Scientist: The target is the ChsH2 C-terminal OB-fold domain-containing protein from Desulfotruncus arcticus.

Target sequence: MNYLTCLKCEKCGKINMLPAIHCRNCGYGQLNEINFSEGALYSYTKIHVPPDGWNSTTPYIVGVIELEKGSLVSALYSGEKDALTVGNRVNLMLKDERLFFW

Starting minibinder: GKLPPFNPEAAEKFLKGFIPPEGFEPSGVFPAKSEEEAEKELEELLKKVKEKLPEDEIKFVRIAIHENKKGLIAIIFFSKNPKEIYEKLQ

Predicted complex (target, then binder):
């Protein structure tokens, strides 16, 4: 199981990416591990390339996923075509140091 | 047709969390009524890029369709040389 491990600030609750010693939002020095295997789809972008001179067969999709309110991460879409709805719960998986969602 | 001027502050709010591919910067954001209409406008923008830009510059262009938290849809034009390329498309 390849979930995303983060650090939640004990004082303000903000999610911090590894590594962190102090909360990047408020400076507090006590951060607790928290793992995520899902979140809410906050936005997504279908990125197209010009057809000539490029090795691309389909557009690819980058999503912004809300882990908790106000805490956003980027991930690559690995799900079915036309299955995206902003606001829906999505799965998260860390694979080969890249974050995916579906 | 002329492309509208780029407003970076308005674009930042609309595109919260968007991270362009490394070395690419947004230079145009164009609202669309739906994803279907955005795809049609995307194809027209790609035609314009092919017609107006030298072939060696086309590879530095991306056009994307973005839907934000409020369900608003926009076409994003971005490139590696945004000011230079965007001006050539005027």
């Amino acid at each position: 199981m390849n979930y995303l491990t983060c650090l939640k600030c004990e004082k303000c609750g903000k999610i911090n990416m590894l590594p962190a010693i102090h909360c990047r939002n408020c400076g507090y020095g006590q951060l607790n591990e928290i793992n995520f295997s899902e979140g809410a789809l906050y936005s997504y972008t279908k990125i197209h390339v010009p057809p000539d001179g490029w090795n691309s067969t389909t557009p690819y999709i980058v999503g912004v996923i809300e882990l908790e309110k106000g805490s956003l991460v980027s991930a690559l879409y690995s799900g079915e075509k036309d299955a995206l709805t902003v606001g829906n719960r999505v799965n998260l998986m860390l694979k080969d140091e890249r974050l995916f969602f579906w | 047709g002329k492309l509208p001027p780029f407003n970076p502050e308005a674009a930042e709010k609309f595109l919260k969390g968007f991270i362009p591919p490394e070395g690419f910067e947004p230079s145009g954001v164009f609202p669309a009524k739906s994803e279907e209409e955005a795809e049609k406008e995307l194809e027209e923008l790609l035609k314009k890029v092919k017609e107006k830009l030298p072939e060696d510059e086309i590879k530095f262009v991306r056009i994307a369709i973005h839907e934000n938290k409020k369900g608003l849809i926009a076409i994003i034009f971005f490139s590696k040389n945004p000011k230079e390329i965007y001006e050539k498309l005027q």

All structures and binding outcomes here are computed predictions, not laboratory measurements.

The first round is F18L+L46E. The binder's loop residue Phe18 rests on target Thr45, and its helix residue Leu46 on target Pro50. What happens?

Colleague: The result is a far poorer predicted binder. Leu18 still meets Thr45, but Glu46 has no lasting partner, and binder Ile58 also leaves Pro50. A charged side chain probably suits that nonpolar ring badly. The starting sequence remains the working design.

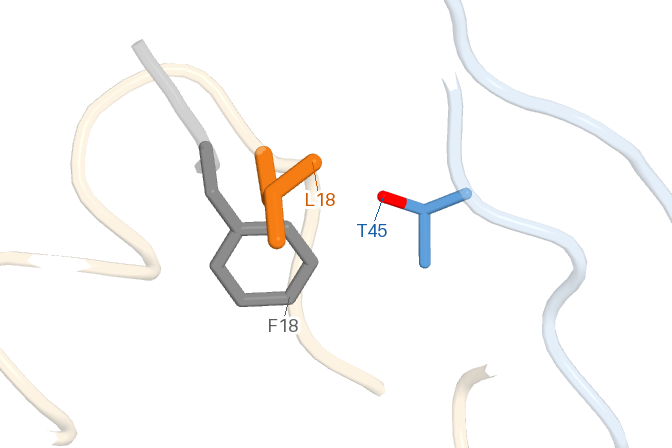
F18L beside target Thr45, with the old side chain gray, the new one orange and the target blue. The close-ups each come from a single predicted structure, whose polar contacts are dashed; a bond that most other predictions lack is treated as absent in the text.

Scientist: What about F18M+P21T+K69R? These loop residues touch target Thr45, Ile47 and Tyr42, respectively.

Colleague: That is a much poorer predicted binder. Met18 moves to target Val64 and Thr21 only grazes Ile47, although Arg69 keeps Tyr42 and adds a salt bridge to target Glu66. Reduced nonpolar cover over Ile47 may contribute.

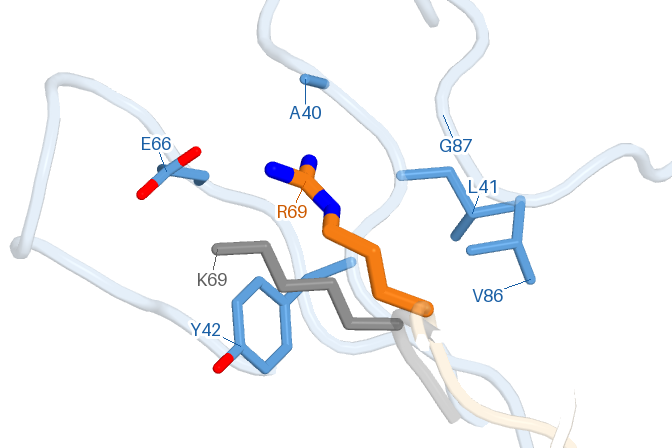
K69R with target Tyr42, Glu66 and Val86.

Scientist: And L46M+R62Q+E67D? Leu46 covers target Pro50. On the binder's second strand, Arg62 lies against target Ile47 and Val49, while Glu67 hydrogen-bonds to target Tyr44.

Colleague: It is a far poorer predicted binder, with no reliable placement on the target. Shortening the strand side chains might weaken their fit, but there are no trustworthy contacts to check.

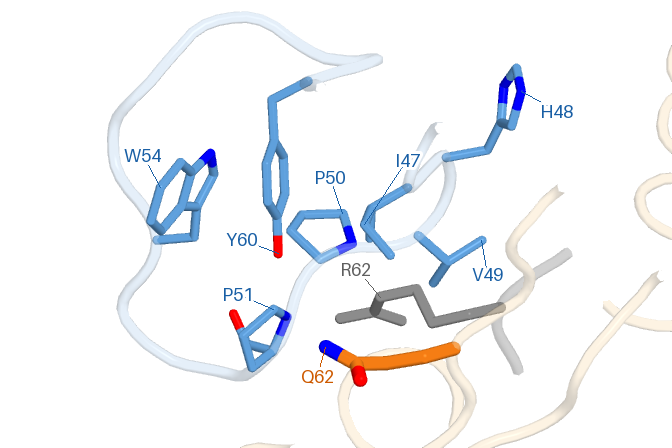
R62Q with target Ile47, His48 and Val49.

Scientist: In G17L+K59Q+N68M, loop residue Gly17 brushes target Val64, helical Lys59 has no regular partner, and strand residue Asn68 skims target Tyr42, Ser43 and Val86. How does it fare?

Colleague: This makes a much poorer predicted binder. Leu17 and Met68 touch only lightly, and Gln59 stays unengaged. The contacts don't explain the drop.

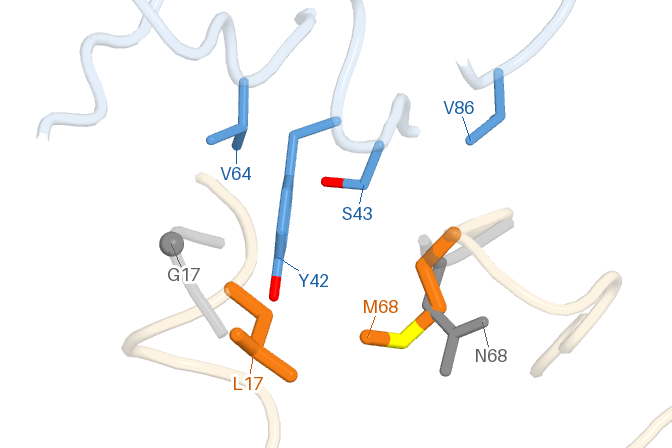
G17L+N68M with target Tyr42, Ser43, Val64 and Val86.

Scientist: R62F+I65Y changes the strand where Arg62 meets target Ile47 and Val49, and Ile65 pairs its backbone with target Lys46. What follows?

Colleague: A far poorer predicted binder, whose position is uncertain. The aromatic rings may crowd the paired strands or the binder's own fold.

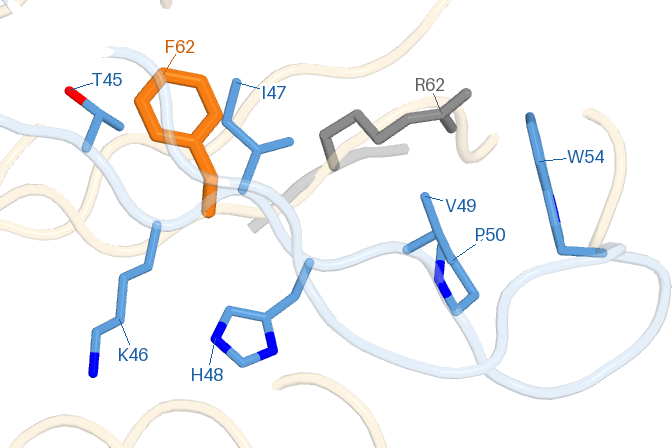
R62F laid onto the earlier design's pose, near target Ile47 and Val49.

Scientist: What of R62K+H66L+E67K? Along that strand, Arg62 touches target Ile47 and Val49, His66 hydrogen-bonds to target Thr45 and the Tyr44 backbone, and Glu67 bonds to Tyr44.

Colleague: It is a poorer predicted binder. Lys62 preserves the packing, but Leu66 merely rests on Thr45, and Lys67 keeps the backbone bond to Tyr44 without the additional hydrogen bond. Binder Glu35 also loses its salt bridge to target Lys46. The missing hydrogen bonds plausibly matter.

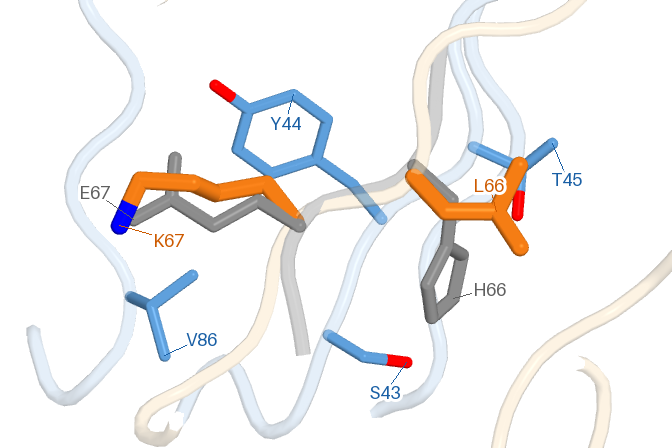
H66L+E67K with target Tyr44, Thr45 and Val86.

Scientist: Next comes R62S+A64Q. Both original strand residues lie against target Ile47.

Colleague: The pair gives a much poorer predicted binder. Ser62 bonds to the backbone of target Val49 and Gln64 still meets Ile47, but binder Leu46 and Ile58 come off target Pro50. The new bond probably cannot repay that lost packing.

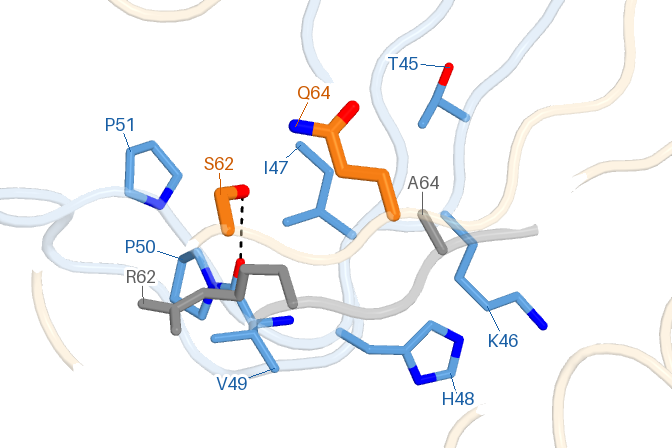
R62S+A64Q with target Ile47, Val49, Pro50 and Pro51.

Scientist: How about F18W+I58A+A64V? Phe18 sits on target Thr45, helical Ile58 on target Pro50, and Ala64 on target Ile47.

Colleague: This is a far poorer predicted binder, lacking a dependable pose. Added bulk near the target strand, or less cover for Pro50, could be responsible.

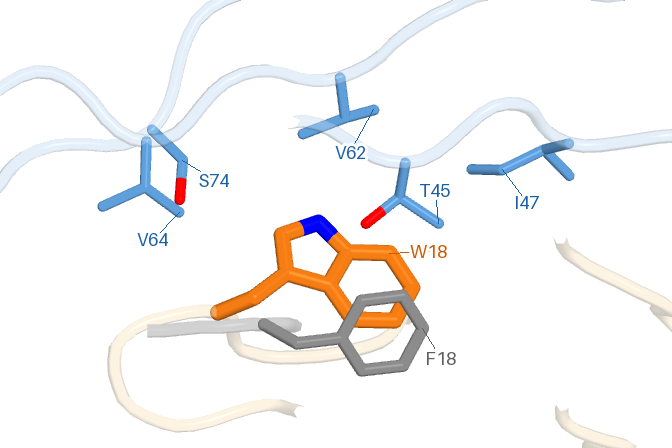
F18W with target Thr45, Ile47 and Val62.

Scientist: And F18E+N68H, where Phe18 contacts target Thr45 and Asn68 lightly touches target Tyr42, Ser43 and Val86?

Colleague: Again, a much poorer predicted binder. Glu18 hydrogen-bonds to Ser43 and His68 settles against Tyr42, but binder His66 loses its bond to the backbone of target Tyr44. The new contacts may disturb the strand's fit.

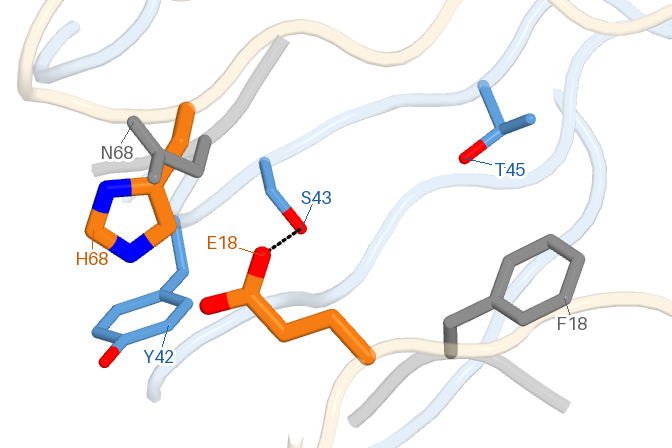
F18E+N68H with target Tyr42, Ser43 and Thr45.

Scientist: A64I+I65A alters strand neighbours: Ala64 against target Ile47, and Ile65 backbone-paired with target Lys46. What is predicted?

Colleague: A far poorer predicted binder that cannot be placed with confidence. Position 64 may have little room, while trimming Ile65 could remove support for the strand. The working design is still the starting sequence.

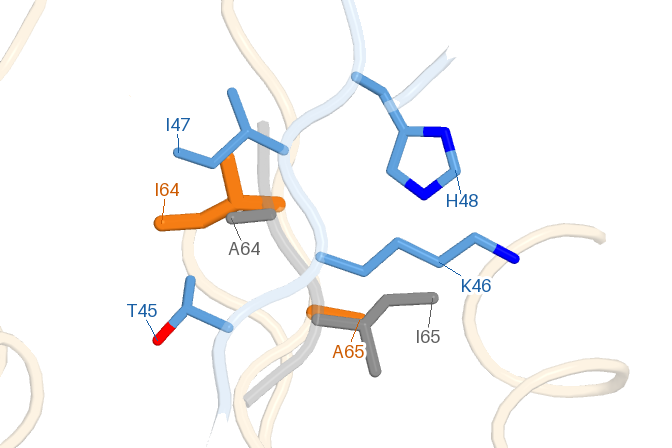
A64I+I65A with target Lys46 and Ile47.

Scientist: Consider F6P+E35K+N68D. Loop residue Phe6 has no consistent target contact, helical Glu35 forms a salt bridge with target Lys46, and Asn68 grazes target Tyr42, Ser43 and Val86.

Colleague: This is a better predicted binder, and it becomes the working design. Asp68 rests against Ser43, and binder Phe18 adds target Ile47 and Val62. Lys35 only brushes target Asp82, so the salt bridge appears dispensable. Pro6 stays off the interface but might stiffen its loop. No single replacement can take the credit.

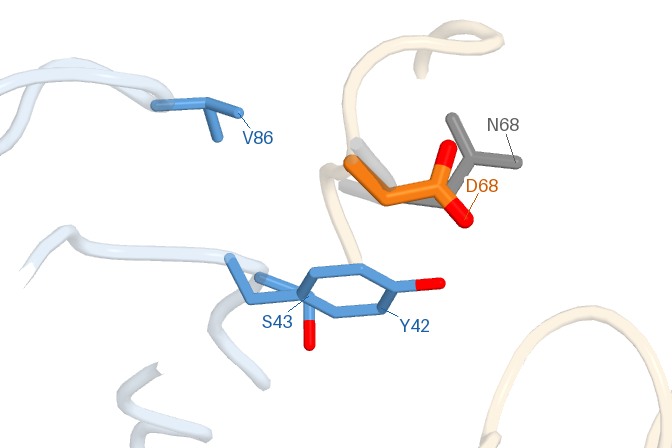
N68D with target Tyr42, Ser43 and Val86.

Scientist: From there, what does V49I+I65L+E67H do? The binder's helical Val49 touches target Pro50, while Ile65 and Glu67 pair with target Lys46 and Tyr44.

Colleague: It yields a much poorer predicted binder. Ile49 moves to target Trp54. Both backbone bonds survive, but His67 lacks glutamate's extra bond to Tyr44, and binder Asp68 leaves target Ser43. Backbone pairing alone seems insufficient.

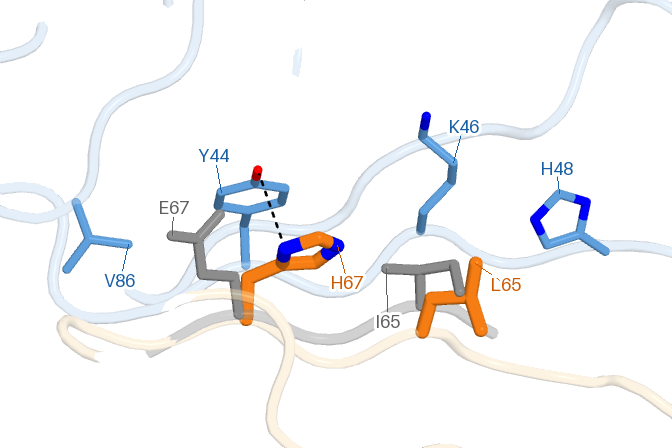
I65L+E67H with target Tyr44, Lys46 and Val86.

Scientist: And L46E+I85L? Leu46 lies on target Pro50, while Ile85, in the binder's fourth helix, has no stable target partner.

Colleague: That is a poorer predicted binder. Glu46 only skims target His48, and binder Lys16 loses target Leu72, though binder Lys69 gains target Tyr42 and Glu66. As in the first round, taking leucine off Pro50 is a likely cost.

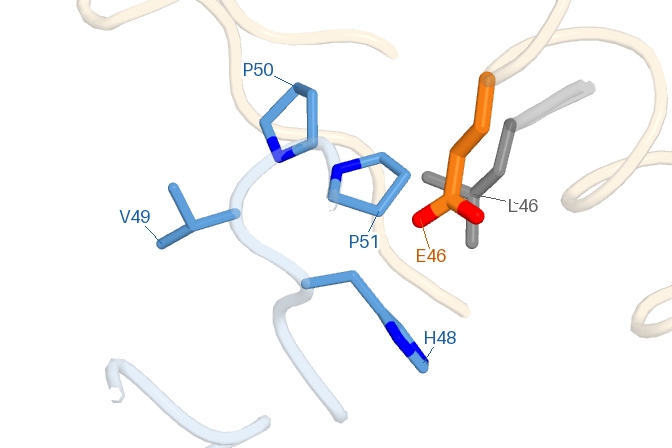
L46E with target His48 and Pro50.

Scientist: K35Y+L42A+L46I falls within the binder's second helix. Lys35 grazes target Asp82, and the leucines cover target His48 and Pro50. How does it compare?

Colleague: It comes out a far poorer predicted binder. Tyr35 reaches target Tyr44, but Ala42 loses His48 and Ile46 shifts to target Trp54. Leucine's reach and shape may matter as well as its nonpolar character.

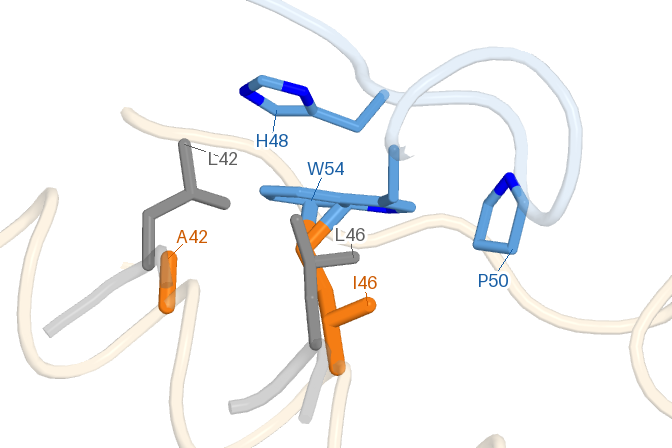
L42A+L46I with target His48, Pro50 and Trp54.

Scientist: What about K16I+R62L? Loop residue Lys16 leans on target Leu72, and Arg62 on target Ile47 and Val49.

Colleague: A much poorer predicted binder results, and the pose shifts. Leu62 keeps both partners and the Ile16 backbone bonds to target Thr45, but binder Pro21 leaves Ile47 and binder Val49 leaves target Pro50. That rearrangement may be the cost.

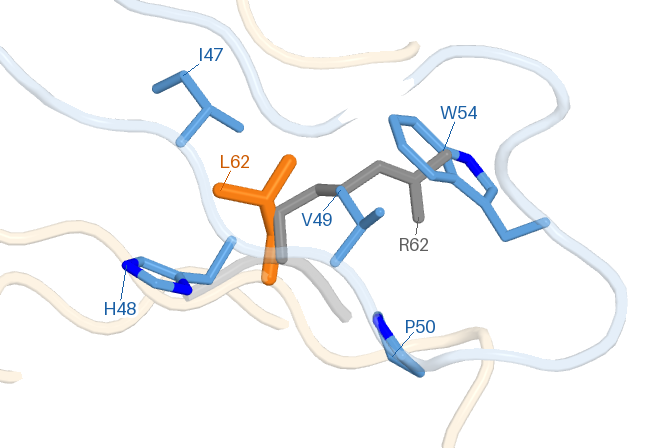
R62L with target Ile47, Val49 and Trp54.

Scientist: In F18L+E41Y, Phe18 touches target Thr45, Ile47 and Val62, while helical Glu41 has no persistent target contact. What happens?

Colleague: The combination is a better predicted binder and becomes the working design. Leu18 only brushes Thr45, and Tyr41 stays unengaged. However, the binder's Gly17 backbone now bonds to target Ser43, and its Ile19 meets target Val64. A smaller residue 18 may let the loop resettle, but F18L also appeared in the unsuccessful first round, so its own effect is unresolved.

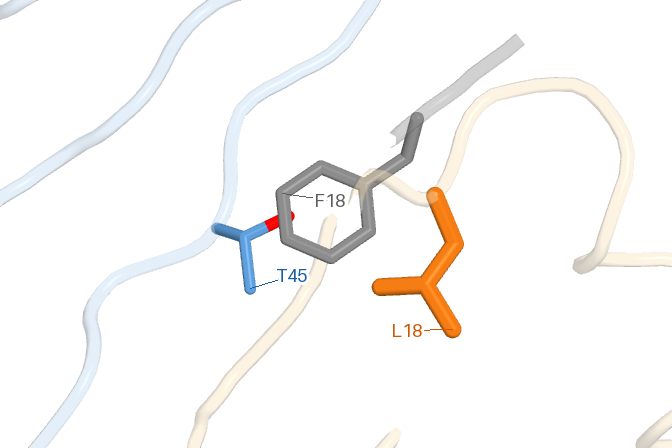
F18L near target Thr45, with the old binder laid onto the new pose.

Scientist: And I65N+H66N+E67V? These strand residues hydrogen-bond along target Tyr44, Thr45 and Lys46.

Colleague: That is a far poorer predicted binder, with no credible pose, so the working design stays. Valine cannot supply glutamate's side-chain hydrogen bonding, and asparagines tend to favor strands less, which may loosen the pairing.

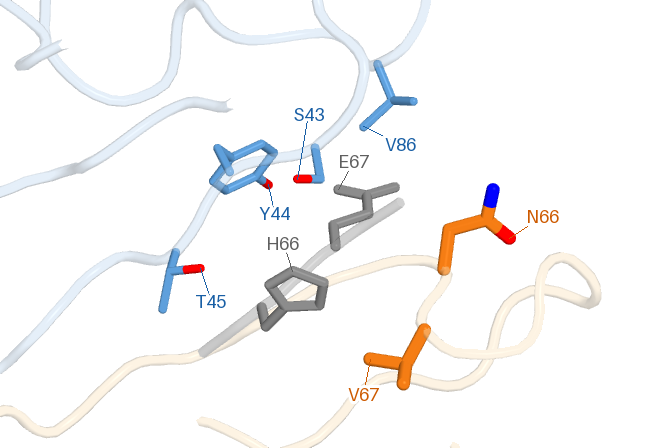
H66N+E67V laid onto the earlier design's pose, near target Tyr44 and Thr45.

Scientist: Which design is best overall?

Colleague: The one carrying F6P+F18L+E35K+E41Y+N68D. It is a far better predicted binder than the start, with a confidently modelled interface.

Final sequence: GKLPPPNPEAAEKFLKGLIPPEGFEPSGVFPAKSKEEAEKYLEELLKKVKEKLPEDEIKFVRIAIHEDKKGLIAIIFFSKNPKEIYEKLQ

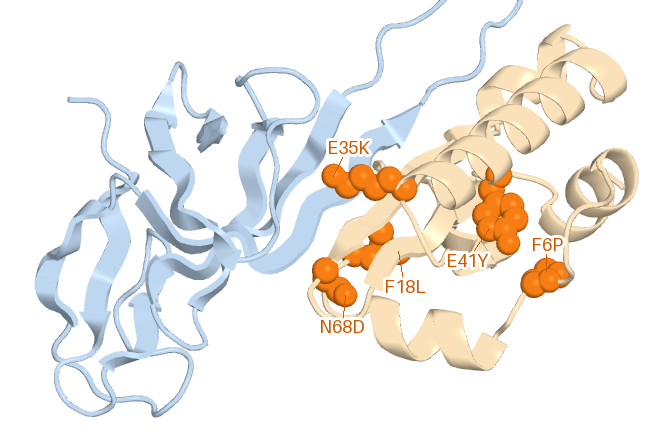
The final complex, with the target pale blue, the binder pale orange and side chains that differ from the start as orange spheres.

Scientist: What does this target want from a binder?

Colleague: The predictions favor a strand whose Ile63, Ile65 and Glu67 backbones pair with target His48, Lys46 and Tyr44. Binder His66 and Glu67 add polar side chains for hydrogen bonds to target Thr45 and Tyr44, while binder Asp68 and the Gly17 backbone meet target Ser43.

Around that strand, they favor close packing. Target Ile47 takes the binder's small Ala64, rigid Pro21 and long Arg62. Target His48 takes binder Leu42, and target Val64 takes binder Ile19. Target Pro50 sits among the binder's nonpolar Leu46, Val49, Ile58 and Val61.

They disfavor designs with charge at binder position 46, a shortened 42, extra bulk at 64, or lost hydrogen bonding at 66 and 67. The predicted gains come from peripheral changes that leave this core intact. Because replacements always come in groups, each preference for a single position remains an inference.